# Reshaping an antibody Fv against a DUF2262 protein

The target was a DUF2262 domain-containing protein from Bacteroidota: MGIFGNLFGSKKLKTTDSDFGEIESFSTRGNDVGWQVNKRFLNCNIEILIAGNKDGISENQKRILLNALNNETEIKSESEKALKEPFENAEIEFVSIEEHFELKGISVGDEGFEMAFQEKEGQNNFFNVHFENNKQVGVSIDG

The starting Fv had a heavy chain (HC) and a light chain (LC), each numbered sequentially: VH: QVQLQQSDAELVKPGASVKISCKASGYNFKFYRIHWVKQKPEQGLEWIGYIIPFIGLAKYNEKFKGKATLTADKSSSTAYMQLNSLTSEDSAVYFCKMNSFDYWGQGTTLTVSS VL: DIVMTQSQKFMSTSLGNRVSVTCKASQNIGSFLAWFQQKPGQSPKTLIYSASNRHSGVPDRFTGSGSGTDFTLTINNVQSEDLAEYFCQQYYGYPRTFGGGTKLEIK

In silico complex, binder last:
Amino acid sequence: MGIFGNLFGSKKLKTTDSDFGEIESFSTRGNDVGWQVNKRFLNCNIEILIAGNKDGISENQKRILLNALNNETEIKSESEKALKEPFENAEIEFVSIEEHFELKGISVGDEGFEMAFQEKEGQNNFFNVHFENNKQVGVSIDG
Amino acid sequence: QVQLQQSDAELVKPGASVKISCKASGYNFKFYRIHWVKQKPEQGLEWIGYIIPFIGLAKYNEKFKGKATLTADKSSSTAYMQLNSLTSEDSAVYFCKMNSFDYWGQGTTLTVSS
Amino acid sequence: DIVMTQSQKFMSTSLGNRVSVTCKASQNIGSFLAWFQQKPGQSPKTLIYSASNRHSGVPDRFTGSGSGTDFTLTINNVQSEDLAEYFCQQYYGYPRTFGGGTKLEIK
Repeated sequence: MGIFGNLFGSKKLKTTDSDFGEIESFSTRGNDVGWQVNKRFLNCNIEILIAGNKDGISENQKRILLNALNNETEIKSESEKALKEPFENAEIEFVSIEEHFELKGISVGDEGFEMAFQEKEGQNNFFNVHFENNKQVGVSIDG
Repeated sequence: QVQLQQSDAELVKPGASVKISCKASGYNFKFYRIHWVKQKPEQGLEWIGYIIPFIGLAKYNEKFKGKATLTADKSSSTAYMQLNSLTSEDSAVYFCKMNSFDYWGQGTTLTVSS
Repeated sequence: DIVMTQSQKFMSTSLGNRVSVTCKASQNIGSFLAWFQQKPGQSPKTLIYSASNRHSGVPDRFTGSGSGTDFTLTINNVQSEDLAEYFCQQYYGYPRTFGGGTKLEIK
């Protein structure tokens, strides 16, 4: 290994959030800090990413996230509605979210959130379901 | 027809900043991640990061933190990458891409010279 | 970071031959691998995704194989238009990382 094999990792920021306890940054850029929270949701271990600042997660972002996490049945039903459509259009049987996908993460913004579902088989695509007010408003398929 | 159209080549001096645009058409821009990739002459490709236009969240390769800033304007269906404190090491071709449709922009050549 | 290694930087062949481009990942990435072709002066173009699935419009002489850490792009019946550089990319995790590329030359 050459003289550049010694890499300096970024120091991760940590802070305590009143609702999520100790949280850790995944990126920093001046006052903009991306925060990461690990949770179980939809029977998956997931990574939650939130675009906050050095003081933590905004109250509005916390409201959006908690409203999703505290209404799992609604979120699952809305996710299923969005995820079924590509299967039906391709005339492929949709069995269940659990059969076809593993939820990998949630990304939270100021107006809503995105859920990233990874296909278990087939083309290994990510299905990203977008939410406003706990209702799905669109889905995209990403590789 | 999906298309990613990038801004024209730039010639800039060291220490300056540049903002490269990537205008999308033919799909619902806000729901697809836009990735940015750097290619230096005769070298491989480096992933810079992505932005999720719907929520405005960007994720960066650690190597590019502080160098690159990714933004998106949903109303104009345009993603932007700003590069700061330019040096000769930033001279490269920069691509935007949309993974779900495997569409690449045509590339924007950045030349940083004194 | 997941390091993607293409050990052969240059390969030379004749029209009609078969060539294999290899790519090795520093950890198990399952089948989360894509192959790209880049012709001189052009943007990269997706050939293979999910290690072995041909992208739409890609001739069937391009095949991908492998899983885990060892991957191969095979080009059968090499044509003159296959003069290009070939890159692998993992999409198992972040940051996304690419192999260093393999330039295919035709004698």

Binding was never measured; all structures and outcomes here came from a predictive model.

## The heavy-chain loops and the target's strands

Round 1 combined HC R33K and HC N99D. R33 had formed a salt bridge with target E114, and N99 had hydrogen-bonded to the backbone of target G143. The model rated the variant far less likely to bind than the start and could not place it reliably. Lysine keeps arginine's charge but has less reach, which may have mattered, as may the added acid near target D142.

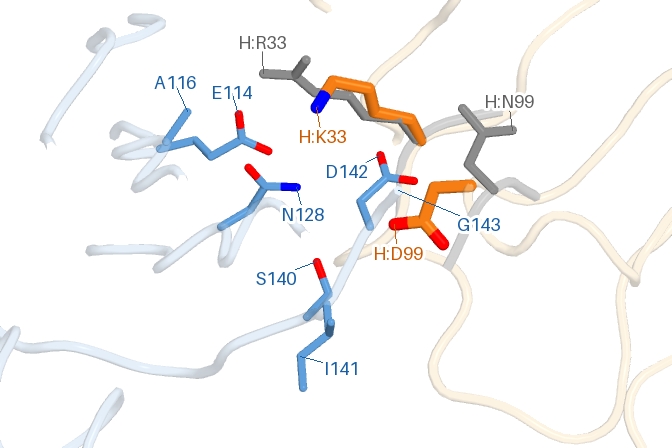
HC R33K and N99D overlaid on the earlier pose near target E114, D142 and G143, with old side chains gray, new ones orange and target residues blue. Here and below, any dashes link polar atoms that lie close in one sampled model; a bond that most other predictions lack is treated as absent in the text.

Round 2 tried HC I55Y and HC N99R. I55 had rested against target S107, V108, G109 and F113, and N99 against target G143. Predicted binding became much less likely, with no dependable arrangement of the partners. Both replacements were larger, so crowding was plausible at either site.

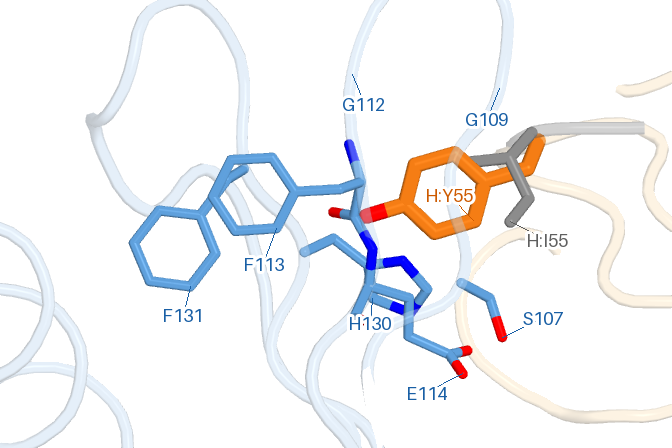
HC I55Y overlaid on the earlier pose near target S107, G109 and F113.

Round 3 made HC Y32M and LC S31Q, where the tyrosine had leaned on target S140 and the serine had grazed target N124. This variant was far less likely to bind, by the model. Its placement was uncertain, and the modest original contacts did not explain so large a drop.

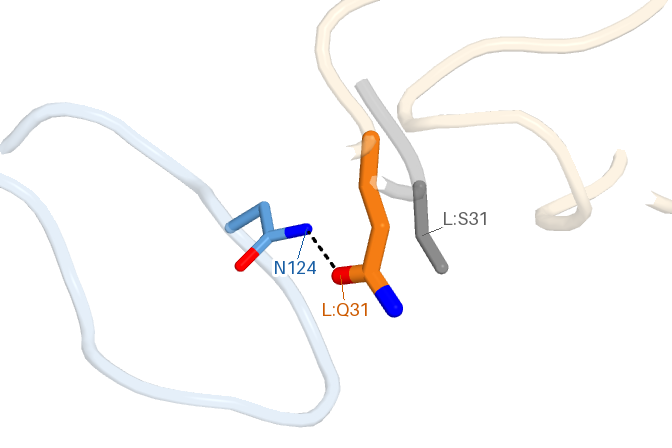
LC S31Q beside target N124.

Round 4 brought HC F31M and HC R33S into CDR-H1. F31 had lain against target H130, V137 and G138, with backbone hydrogen bonds to target H130 and S140, while R33 had paired with target E114. The modelled likelihood of binding fell sharply, and no trustworthy complex emerged. Losing either the flat ring or the charge pair could have been responsible.

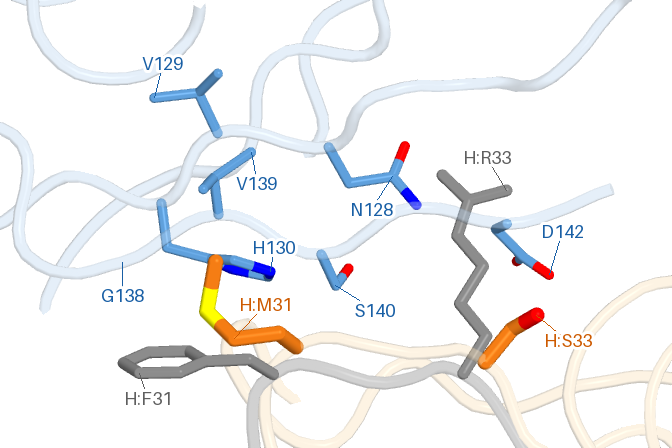
HC F31M and R33S overlaid on the earlier pose near target H130, S140 and D142.

Round 5 moved to CDR-H2 with HC Y50I and HC L57E. Y50 had made no consistent contact, whereas L57 had nestled among target F26, L49, I50 and A51. The model judged binding far less likely and found no convincing fit. Burying a charge among nonpolar residues costs it its hydration, making E57 the likelier culprit, though it was not tested alone.

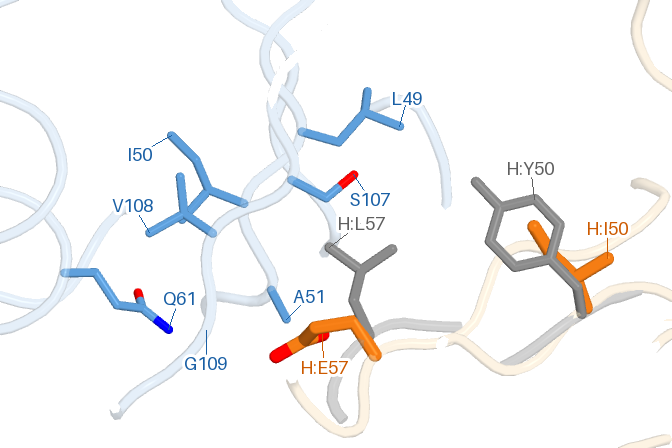
HC L57E and Y50I overlaid on the earlier pose near target L49, I50 and A51.

## CDR-H2, CDR-H1 and the light-chain edge

Round 6 paired HC F54A with LC N53D. F54 had covered target G112, H130, F131, E132 and V137, and N53 had skimmed target G122 and Q123. The variant was more likely to bind, by the model, and replaced the start as the working design. A54 only brushed H130 and D53 stayed peripheral, while HC K30 gained a salt bridge to E132 and HC I55 lost target G109. Removing the ring may have opened access to E132, although neither change was isolated.

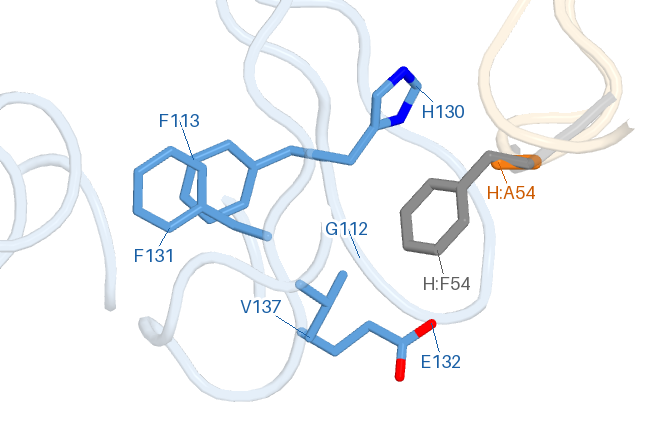
HC F54A beside target H130, F131 and E132.

Round 7 introduced HC F31K and LC Y91L. F31 had sat on target H130, V137 and G138, and Y91 on target G143. Compared with the new working design, binding was predicted to be far less likely. No reliable structure resulted, but giving up either aromatic surface might have loosened the fit.

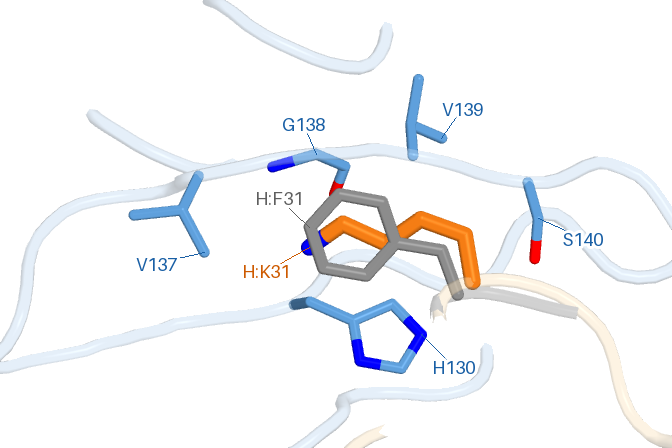
HC F31K overlaid on the earlier pose near target H130, V137 and G138.

Round 8 tested HC L57P and LC Y49D. L57 had occupied the nonpolar patch around target L49, and LC Y49 had touched and hydrogen-bonded to target Q123. The model gave this pair a much lower chance of binding and left its orientation unresolved. Proline could have distorted CDR-H2, and aspartate may have been too short to reach Q123.

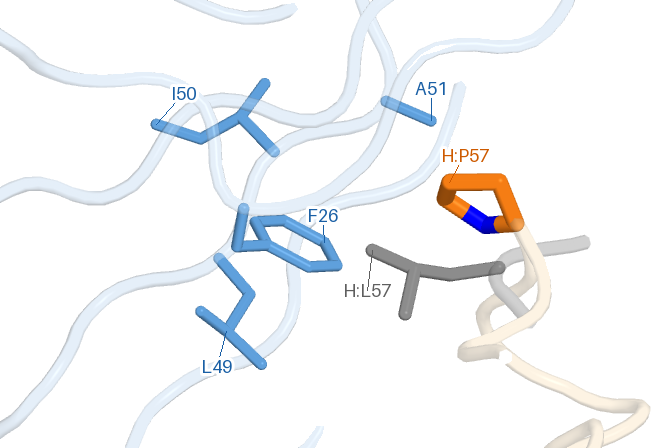
HC L57P overlaid on the earlier pose near target F26, L49, I50 and A51.

Round 9 made HC Y32F and HC R33K, whose original residues had met target S140 and E114, respectively. Binding was far less likely in the prediction. The Fv adopted a different pose, with HC F32 against target I141. K33 lay against target S140 and D142 and made a backbone-to-backbone hydrogen bond with I141, but no bridge to E114. Even conservative changes seemed able to unsettle this loop's alignment.

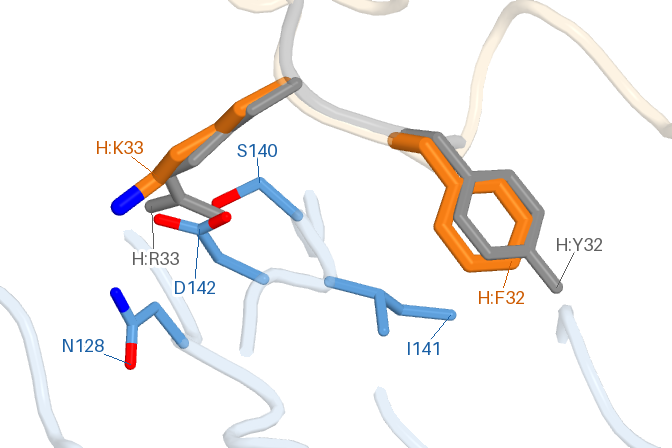
HC R33K and Y32F near target S140, I141 and D142, with the old binder overlaid on the new pose.

## CDR-H3 and the target's C-terminal stretch

Round 10 joined HC I52K to HC S100W. I52 had pressed against target E114, and S100 had hydrogen-bonded to the backbone of target I141. By the model, the result was much less likely to bind, and its position was unclear. Lysine near a glutamate looks attractive, but it may have competed with HC R33; tryptophan may also have fitted poorly.

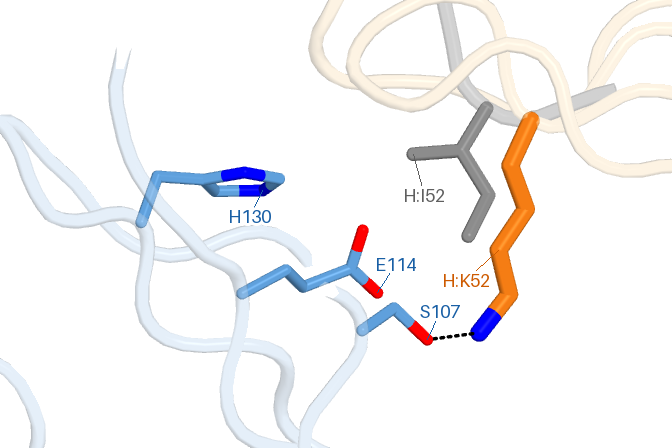
HC I52K beside target S107, E114 and H130.

Round 11 combined HC F31K and HC N99D. F31 had held its place on target H130, V137 and G138, while N99 had hydrogen-bonded to target D142 and the G143 backbone. The computed chance of binding dropped steeply. In a shifted pose, K31 kept only G138 and D99 scarcely reached target S140. HC R33 gained a salt bridge to D142, but HC I55 and L57 lost some nonpolar contacts, suggesting that the new interactions could not repay the lost packing.

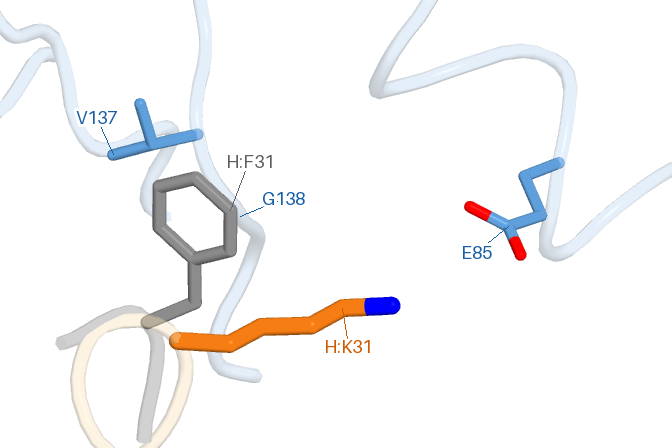
HC F31K near target E85, V137 and G138, with the old binder overlaid on the new pose.

Round 12 made HC S100P and the reversion LC D53N. S100 had bonded to the backbone of target I141, and D53 had lightly touched target G122 and Q123. The model found this variant more likely to bind, and it became the working design, retaining HC A54. P100 rested on I141, and N53 remained marginal. New hydrogen bonds linked HC H35 to target D142 and LC S50 to the G122 backbone, and HC K59 formed a salt bridge with target E47. Proline may have stiffened CDR-H3 in a useful shape, though the reversion could have contributed.

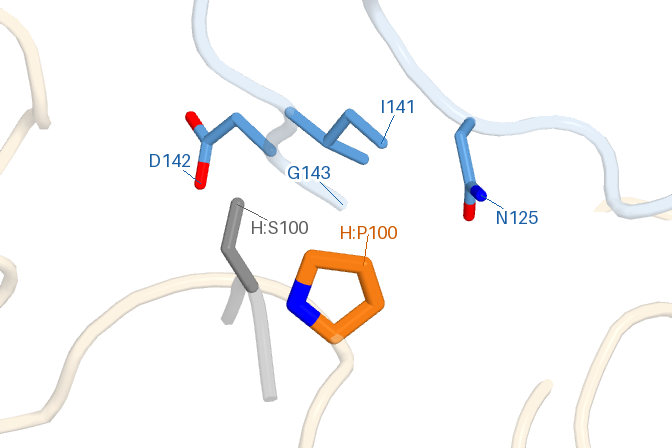
HC S100P near target I141 and D142, with the old binder overlaid on the new pose.

## Around target E114 and H130

Round 13 tried HC F31L and HC I55P. F31 had covered the surface by target H130, and I55 had met target S107, V108, F113 and E114. Binding became far less likely by the model, which gave no clear placement. Leucine is nonpolar but lacks a flat face, and proline restricts the backbone, so either could have spoiled the fit.

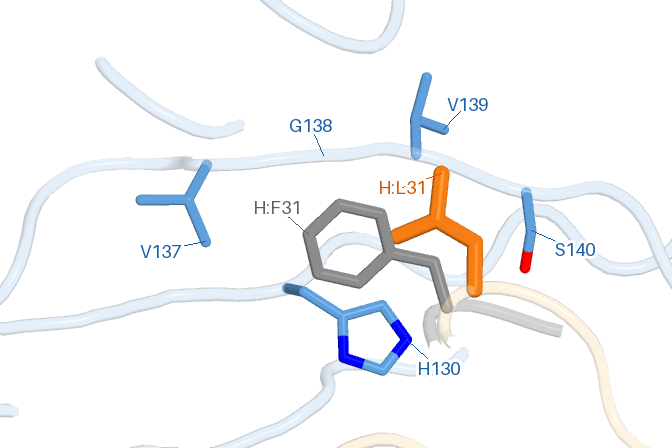
HC F31L overlaid on the earlier pose near target H130, V137 and G138.

Round 14 introduced HC I52H and HC K59S. I52 had adjoined target E114, and K59 had made a salt bridge with target E47. The variant came out much less likely to bind, with no credible modelled complex. Serine could not preserve that charge pair, and histidine may have suited isoleucine's space poorly.

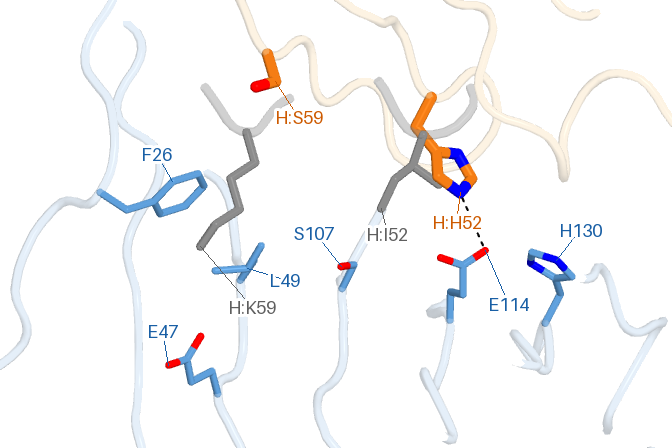
HC I52H and K59S beside target F26, E47 and E114.

Round 15 paired HC R33H with HC G56V. R33 had bridged to target E114 and touched D142, while G56 had just reached target A51. The predicted likelihood of binding was far lower. H33 hydrogen-bonded to target S140 and D142 but lacked the bridge, and V56 found no lasting partner. HC I55 lost target F113 and E114, and HC L57 lost target I50. The missing charge, or strain from replacing a flexible glycine, could account for the decline.

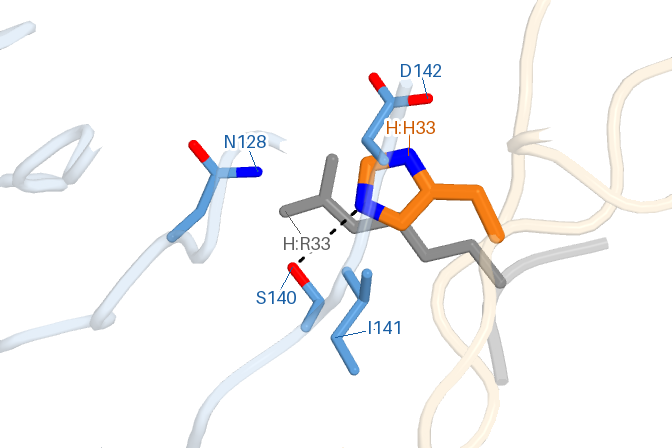
HC R33H near target S140 and D142, with the old binder overlaid on the new pose.

## CDR-L3 with CDR-H3 and CDR-H2

Round 16 made HC P100F and LC Y91N. P100 had rested on target I141; Y91 had contacted target N124 and G143 and hydrogen-bonded to the Q123 backbone. The model rated binding about equally likely, so the working design stayed. F100 reached target N125 as well as I141, and N91 kept the Q123 bond and made a backbone hydrogen bond to N124. Gains such as a bond from LC Y94 to G143 may have balanced losses such as that from LC Y49 to Q123.

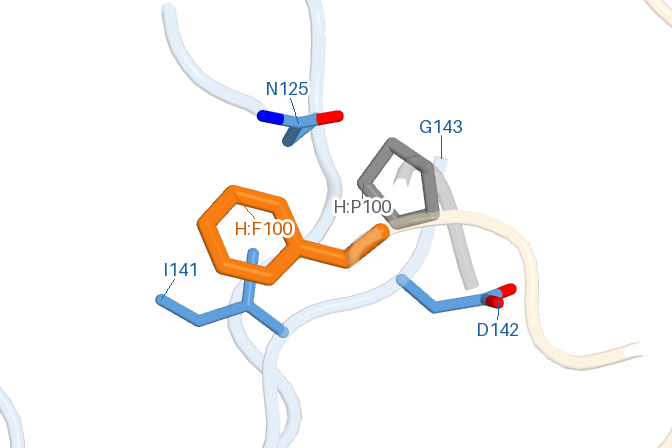
HC P100F beside target N125 and I141.

Round 17 combined HC A54R and LC Y92N, whose original residues had only grazed target H130 and Q118, respectively. Binding was more likely, by the model, and both changes were kept. R54 lay against H130 and hydrogen-bonded to it and to the backbones of target F113 and F131, while N92 remained marginal. Arginine's polar tip offered bonds that neither the phenylalanine nor the alanine side chain could make, a plausible source of the gain, although a contribution from N92 was not excluded.

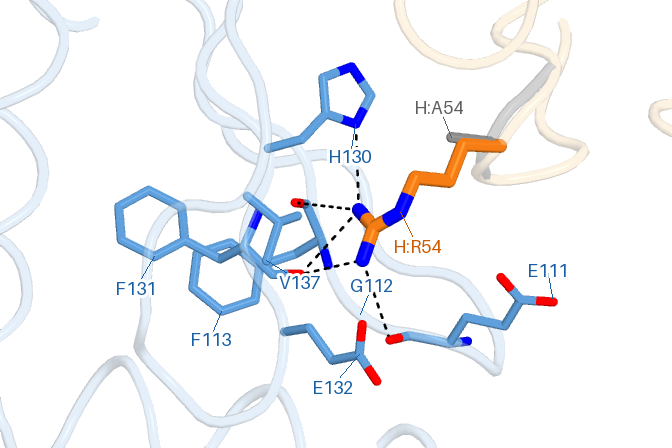
HC A54R beside target F113, H130 and F131.

## The whole interface

The best design came from round 17 and differed from the start by HC F54R, HC S100P and LC Y92N. The model placed it confidently and rated it far more likely to bind than the start.

Its sequence was: VH: QVQLQQSDAELVKPGASVKISCKASGYNFKFYRIHWVKQKPEQGLEWIGYIIPRIGLAKYNEKFKGKATLTADKSSSTAYMQLNSLTSEDSAVYFCKMNPFDYWGQGTTLTVSS VL: DIVMTQSQKFMSTSLGNRVSVTCKASQNIGSFLAWFQQKPGQSPKTLIYSASNRHSGVPDRFTGSGSGTDFTLTINNVQSEDLAEYFCQQYNGYPRTFGGGTKLEIK

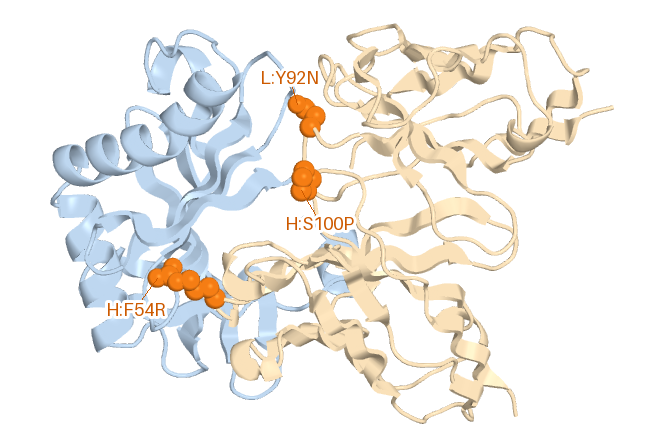
The final complex, with the target pale blue, the binder pale orange and side chains that differ from the start as orange spheres.

Because changes always came in pairs, the preferences at single positions remained inferences. The predictions favored an aromatic ring at HC 31 against target H130 and V137, arginine at HC 33 for target E114, and branched nonpolar residues at HC 52, 55 and 57, the last on the patch around target F26 and L49. Around that core, they favored arginine as a hydrogen-bond donor at HC 54, lysine at HC 59 near target E47, neutral asparagine at HC 99, and proline at HC 100 on target I141. Phenylalanine at HC 100 was tolerated alongside LC N91. LC F32, Y49, S50 and Y91 supplied aromatic and polar contacts around target Q123 and N124.

The predictions disfavored designs that replaced HC F31 or R33, even with similar residues, put charge at HC 52, 57 or 99, or placed proline at HC 55 or 57.